Minibinder candidates against a DUF2442 domain-containing protein from Hyphomicrobiales

The site posed a mixed chemical problem. One part of the target was greasy, with L70, F79, L106, W121 and L123 close together. Another was a loop carrying P32, P33 and V34 beside W40. Between them lay charge of both signs, R95 on one side and E94, E103 and D105 on the other, along with exposed backbone that could take part in hydrogen bonds. A binder had to satisfy all of this with one small surface. Every structure and every outcome on this page was computed; nothing was measured.

Target sequence: MGAGSSPRVRGELGKTPLARDPDEDRAVAVTPPVSAVAPWRLVAVEAVGETDLKVRFVDGLEGLVHMRDLIWSAKPGVFGALRDPAVFGRVYLERGAVTWPGEIDLAPNAMHDEIARNGYWTLR

The starting design was a 67-residue minibinder. Its helix 1 lay over the target's R95 and W40, a loop around Q49 reached W121 and L123, and K54 in helix 3 faced the acidic residues.

Starting design: SIEGNIEYLREYLEEELEKVKNNPKLAEKYRKAFEKLVKELREGKIPPQIAGGKRLKKAIEEIKKSQ

Predicted starting complex, target first:
Amino acid sequence: MGAGSSPRVRGELGKTPLARDPDEDRAVAVTPPVSAVAPWRLVAVEAVGETDLKVRFVDGLEGLVHMRDLIWSAKPGVFGALRDPAVFGRVYLERGAVTWPGEIDLAPNAMHDEIARNGYWTLR
Amino acid sequence: SIEGNIEYLREYLEEELEKVKNNPKLAEKYRKAFEKLVKELREGKIPPQIAGGKRLKKAIEEIKKSQ
């Protein structure tokens, strides 16, 4: 894994780490492929409270998504189902996008653009 | 932007087209479902906050059931 090759390649399969503490001998199974993947793909999502999300993208960007105003708006559309905290808490990732059971997902490109610009995305 | 949503949906479409590369009639039905969804996005019929991936997934699953 020389300087001219990608350091993202799984570290030497020979597992010969120099001067390593034994409890640091954890296998690094996969280096995230940030350079080959669209930066707007999410790798983590967590519900915070009843209407917010904390997210992290494959490129390392992190931010908050505030959904209260959309969920409780007069015409929330499909997002009205998220008024139930048990439903909101079932958030997960599918194909790199924030998703809930049903036909509810959030645009990951728009989310990345807003978080990159402002540090958060407030949906209304 | 809606162009970002379309990019996301195109990537999903291309993953599905690879799975049916031996079946051009099915691949064409998938492309038409994608084009319909893109048209709805451009016409403002789908909130821009929605990725539309679940809608495309549903359309593809219905096409697969009908073959």

Each candidate below was built on the working design, meaning the best one so far.

1. The first candidate carried the mutations E15P in helix 1 and Q49Y in the loop before helix 3. The pair was predicted to stabilize the complex, and both became part of the working design. E15 had formed salt bridges with the target's R41 and R95, whereas P15 made only slight contact with R95. Q49 had packed on W121 and L123; Y49 covered those and also L70 and F79, keeping its backbone hydrogen bond with A107. An aromatic ring probably suited this greasy patch better than a polar amide, though the two mutations were not separated.

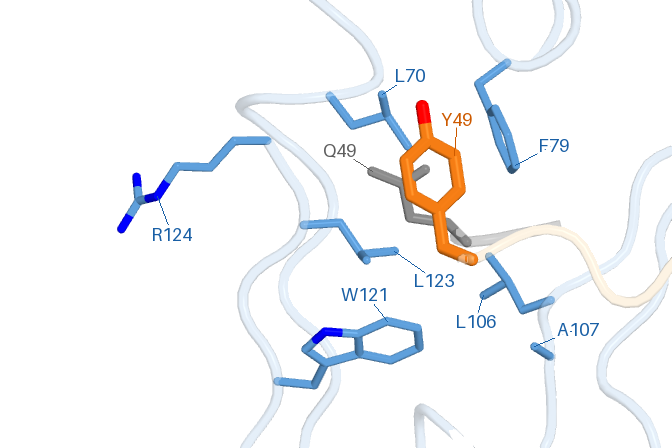
Close-up of Q49Y, old side chain gray and new one orange, with target residues L70, F79, L106, A107, W121, L123 and R124 in blue. The close-ups each come from a single predicted structure, whose polar contacts are dashed; the text follows the consensus of the predictions, so the two can differ.

2. The next candidate combined N5Q in helix 1, K39A in helix 2 and G53Y at the start of helix 3. It was strongly disfavored by the calculation, so the working design stayed as it was. N5 had hydrogen-bonded to the target's N109, K39 had no lasting contact, and G53 had offered only a backbone hydrogen bond to D105. The modelling did not settle on a reliable binding pose, so the contacts cannot show which mutation was responsible.

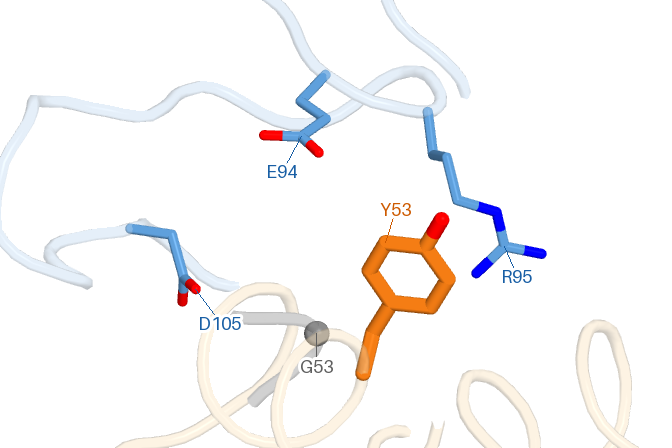
Close-up of G53Y with target residues E94, R95 and D105.

3. P15W, I50L and G53Y were then tried together. The calculation favored this candidate, and all three mutations were carried forward. W15 packed on the target's P32 and P33, where P15 had made little contact. L50 kept the packing on F79 that I50 had made. Y53 added packing on E94 and R95 while its backbone still bonded to D105, so G53Y was tolerated in this setting. E11 exchanged its salt bridge with R41 for a side-chain hydrogen bond to the backbone of S35. The gain may reflect the larger aromatic surface, with the credit shared among the three.

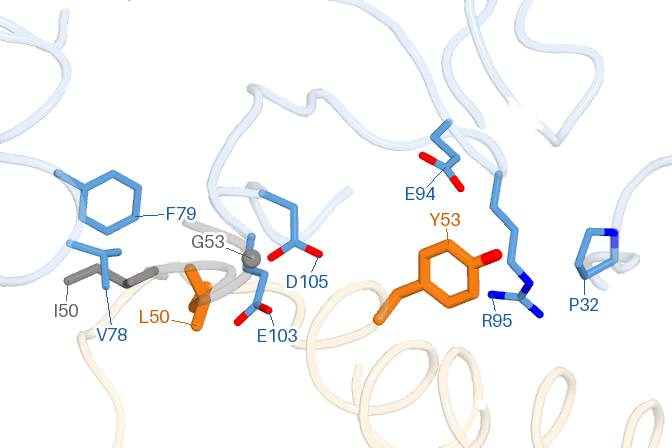
Close-up of I50L and G53Y with target residues P32, V78, F79, E94, R95, E103 and D105.

4. Y12W, in helix 1, was tested alone. It was predicted to destabilize the complex by a wide margin and was not kept. Y12 had packed on the target's P32; W12 packed on R95 instead. Elsewhere W15 lost its contact with P33, and K54 no longer packed on E94. The bulkier ring probably did not fit here without disturbing its neighbors.

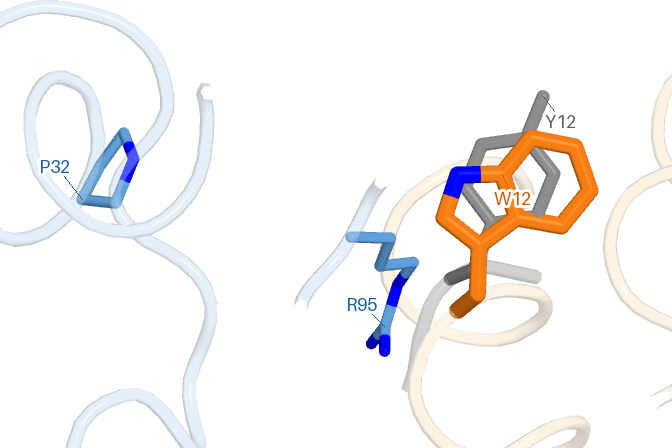
Close-up of Y12W with target residues P32 and R95.

5. R55P, in helix 3, was also a single mutation. It was predicted to stabilize the complex and joined the working design. R55 had only grazed the target's V78 and E103, and P55 only grazed D105. Other contacts shifted: N5 now packed on N109 and Y49 on L106, while A51 gave up its backbone hydrogen bonds with D105. These changes do not clearly explain the gain.

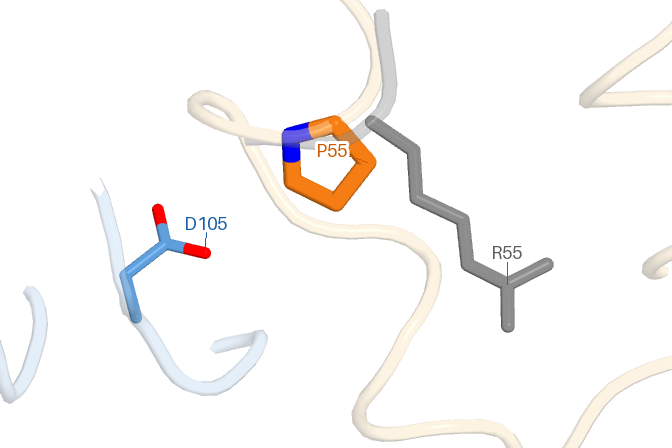
Close-up of R55P, the old binder laid onto the new pose, with target residue D105.

6. This candidate paired N5L with Y53I. The calculation disfavored it heavily, and the working design was unchanged. N5 had packed on the target's N109, and Y53 on P32, E94 and R95. No dependable pose emerged for the variant. Both mutations removed polar groups, and isoleucine also lacks tyrosine's ring, which may have mattered at this partly charged surface.

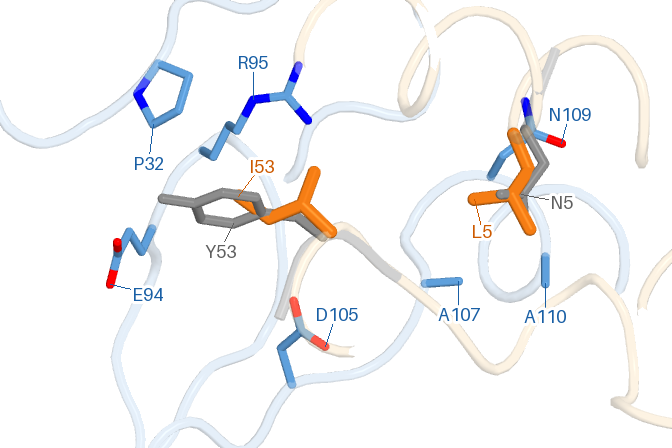
Close-up of Y53I and N5L, the variant laid onto the earlier design's pose, with target residues P32, E94, R95, D105, A107, N109 and A110.

7. N5E came together with K54N in helix 3. The pair was predicted to destabilize the complex severely and was dropped. K54 had formed salt bridges with the target's E94 and E103 and had packed on E103 and D105. Asparagine carries no charge and could not replace those salt bridges, a likely part of the loss. The contribution of N5E remained unknown, as the model gave no trustworthy pose.

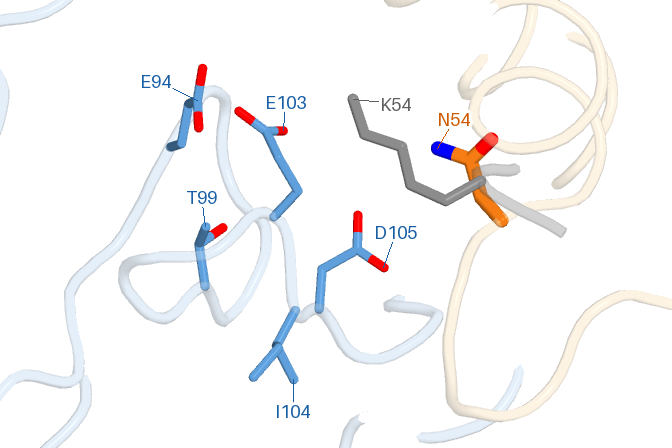
Close-up of K54N with target residues E94, T99, E103, I104 and D105.

8. Y49S and Y53S replaced two tyrosines at once. This candidate was very much disfavored by the calculation, and neither mutation was kept. Y49 had packed on the target's L70, F79, L106, W121 and L123, and its side chain had hydrogen-bonded to the backbone of R124. Y53 had covered P32, E94 and R95. Serine is small and has no ring, so it probably could not fill either place; the pose itself was unreliable.

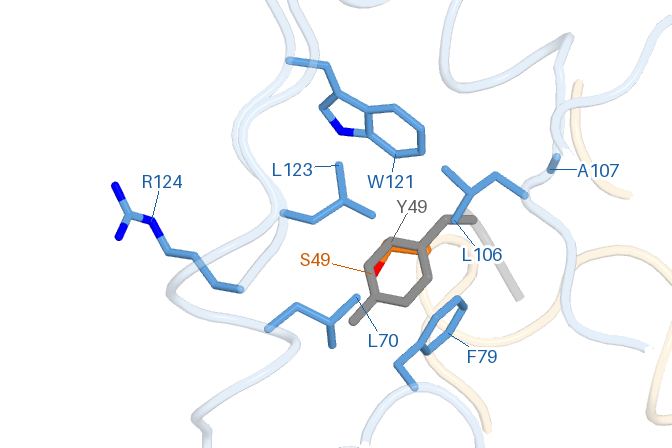
Close-up of Y49S with target residues L70, F79, L106, A107, W121, L123 and R124.

9. S1K, Y53R and P55H were combined next. The calculation again found a large loss, and the working design stood. The backbone of S1 had hydrogen-bonded to the target's N109 and D113, Y53 had packed on P32, E94 and R95, and P55 had made only light contact with D105. With no confident placement of the variant, the cause stayed open, though an arginine at 53 would have brought positive charge near the target's R95.

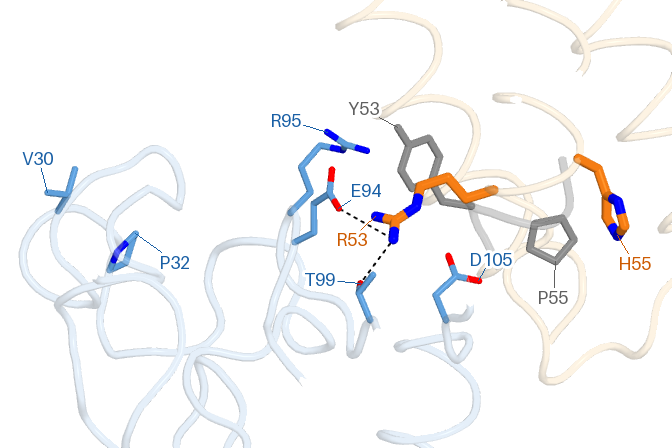
Close-up of Y53R and P55H with target residues V30, P32, E94, R95, T99 and D105.

10. W15F and Y53R formed the following candidate. It was predicted to destabilize the complex strongly and was set aside. F15 packed on the target's R95 rather than on P32 and P33. R53 gained a salt bridge with E94 and kept its backbone bond to D105, but lost P32. The binder also shifted, and Y8 lost its contact with V34 and both hydrogen bonds to R95. The new salt bridge apparently did not make up for the lost contacts.

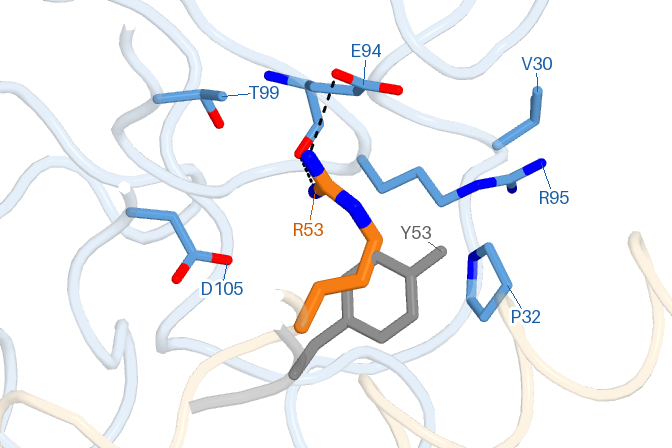
Close-up of Y53R with target residues V30, P32, E94, R95, T99 and D105.

11. W15E, K39G and Y53G were tried as a set. The set was disfavored by a large margin, and none of it was carried forward. E15 formed a salt bridge with the target's R95 but left P32 and P33. K39G changed no direct contact. G53 kept only the backbone bond to D105. The pose moved, and Y8 again lost V34 and its hydrogen bonds to R95. Added charge pairing probably could not replace the lost aromatic surface.

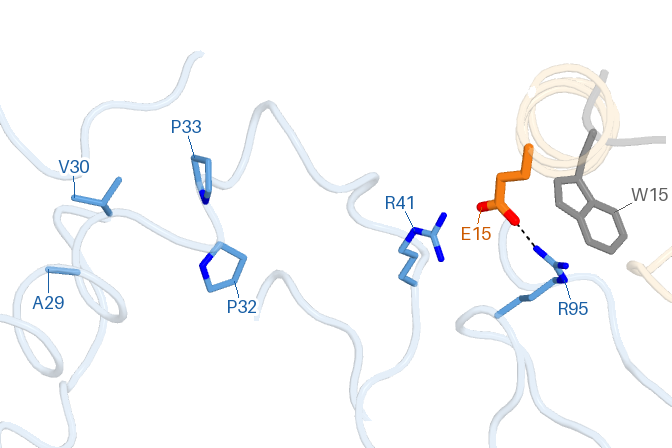
Close-up of W15E with target residues A29, V30, P32, P33, R41 and R95.

12. W15L was joined with Y49W. The result was a strongly destabilized complex by prediction, so the working design remained. L15 no longer packed on the target's prolines and only brushed R95. W49 held all the greasy contacts of Y49 and the backbone bond with A107, but lost the side-chain bond to the backbone of R124. Leucine has no aromatic ring and tryptophan no hydroxyl; either lack may have counted.

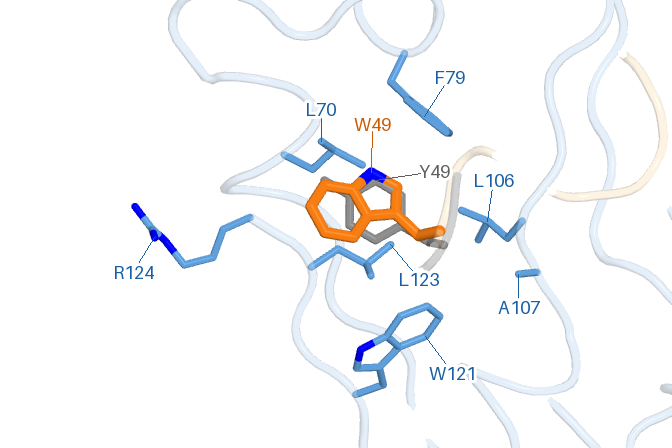
Close-up of Y49W with target residues L70, F79, L106, A107, W121, L123 and R124.

13. Y8P in helix 1 came with A51W and G52P in the loop. The calculation disfavored this candidate by far, and it was not adopted. Y8 had packed on the target's V34, W40, R95 and P108 and had hydrogen-bonded to R95 through both backbone and side chain. A51 and G52 had made only minor contacts. Proline offers neither ring nor hydroxyl to replace tyrosine, but the shares of the three mutations could not be told apart, and no firm pose was found.

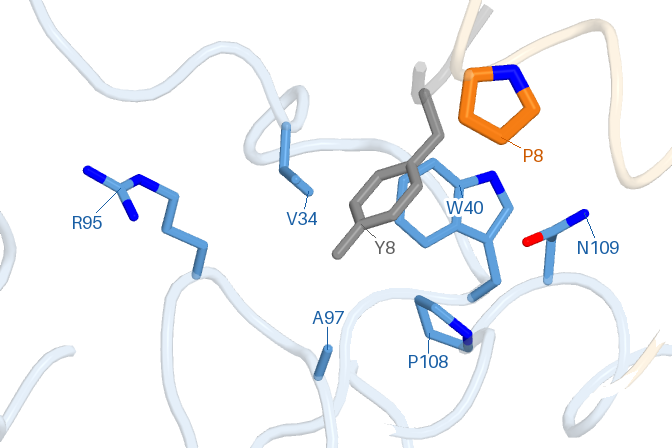
Close-up of Y8P with target residues V34, W40, R95, A97, P108 and N109.

14. Y8E tested that position by itself. The single mutation was predicted to destabilize the complex greatly, and Y8 was kept. Glutamate might have paired with the target's R95, yet no confident pose resulted. A charged side chain was probably a poor substitute for an aromatic one beside V34, W40 and P108.

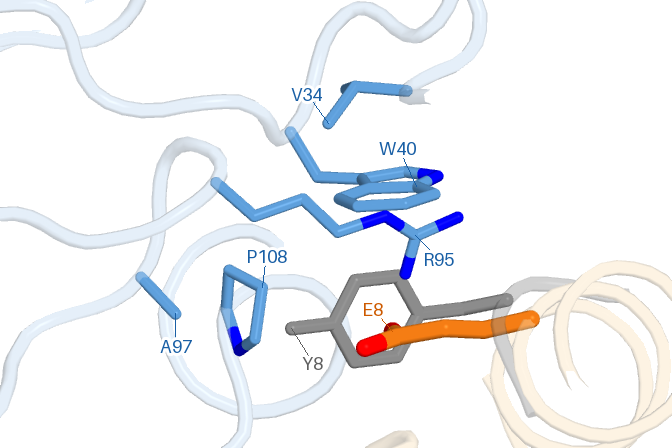
Close-up of Y8E with target residues V34, W40, R95, A97 and P108.

15. Y8F and Y53F removed a hydroxyl from each of two tyrosines. Despite being so small, the change was heavily disfavored by the calculation, and both tyrosines stayed. F8 still packed on the target's W40 and P108, but lost V34, R95 and both hydrogen bonds to R95. F53 kept E94 and R95 but lost P32 and the backbone bond to D105. Without its hydroxyl, F8 could not form the side-chain hydrogen bond, a plausible part of the loss.

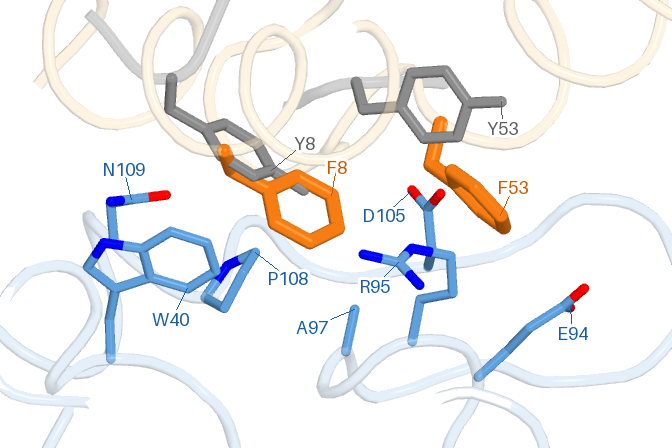
Close-up of Y8F and Y53F with target residues W40, E94, R95, A97, D105, P108 and N109.

16. Y49F, A51L and K58H made up the last candidate. It was predicted to destabilize the complex, though less severely than many others, and was not kept. F49 retained every greasy contact and the backbone bond with the target's A107, but not the side-chain bond to the backbone of R124. A51L and K58H barely altered direct contacts. The missing hydroxyl may account for some of the loss.

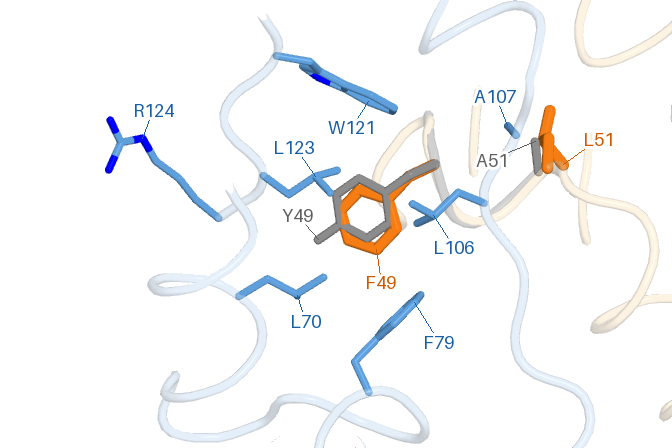
Close-up of Y49F and A51L with target residues L70, F79, L106, A107, W121, L123 and R124.

The best design was therefore the one reached with R55P. Relative to the start it carried E15W, Q49Y, I50L, G53Y and R55P, and it was predicted to be far better than the starting design.

Final design: SIEGNIEYLREYLEWELEKVKNNPKLAEKYRKAFEKLVKELREGKIPPYLAGYKPLKKAIEEIKKSQ

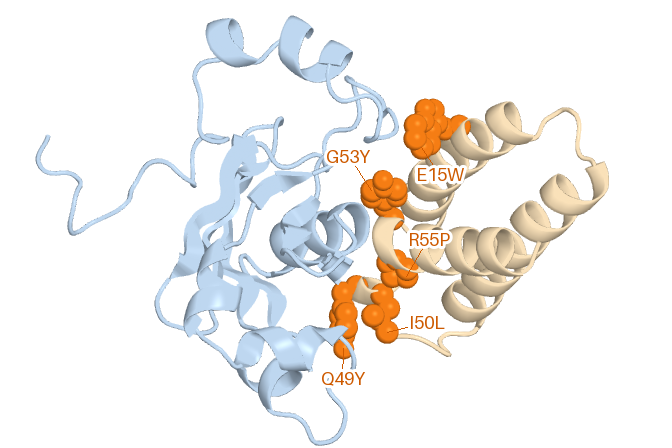
The whole final complex, target pale blue and binder pale orange, with the side chains that differ from the start as orange spheres.

What this target wants from a binder

The predictions favored an aromatic framework with a few well-placed polar groups. The clearest evidence was at positions 8 and 12, where single mutations were tested: tyrosine was preferred to glutamate at 8 and to tryptophan at 12. Position 49 called for a large aromatic side chain over the target's L70, F79, L106, W121 and L123, and tyrosine, which also reached the backbone of R124, fared best. Tryptophan at 15 suited P32 and P33, while phenylalanine, leucine and glutamate there all appeared in disfavored candidates. Tyrosine at 53 was the best choice found, although its replacements were always tested in company.

A positive charge at 54 matched the target's E94 and E103, and N5 was best left alone; both lessons are tentative, since neither position was changed by itself. Proline at 55 was favored on its own, for reasons the contacts do not show. The predictions advise against trading aromatic surface for a single new salt bridge, and against removing tyrosine hydroxyls merely because the ring still fits.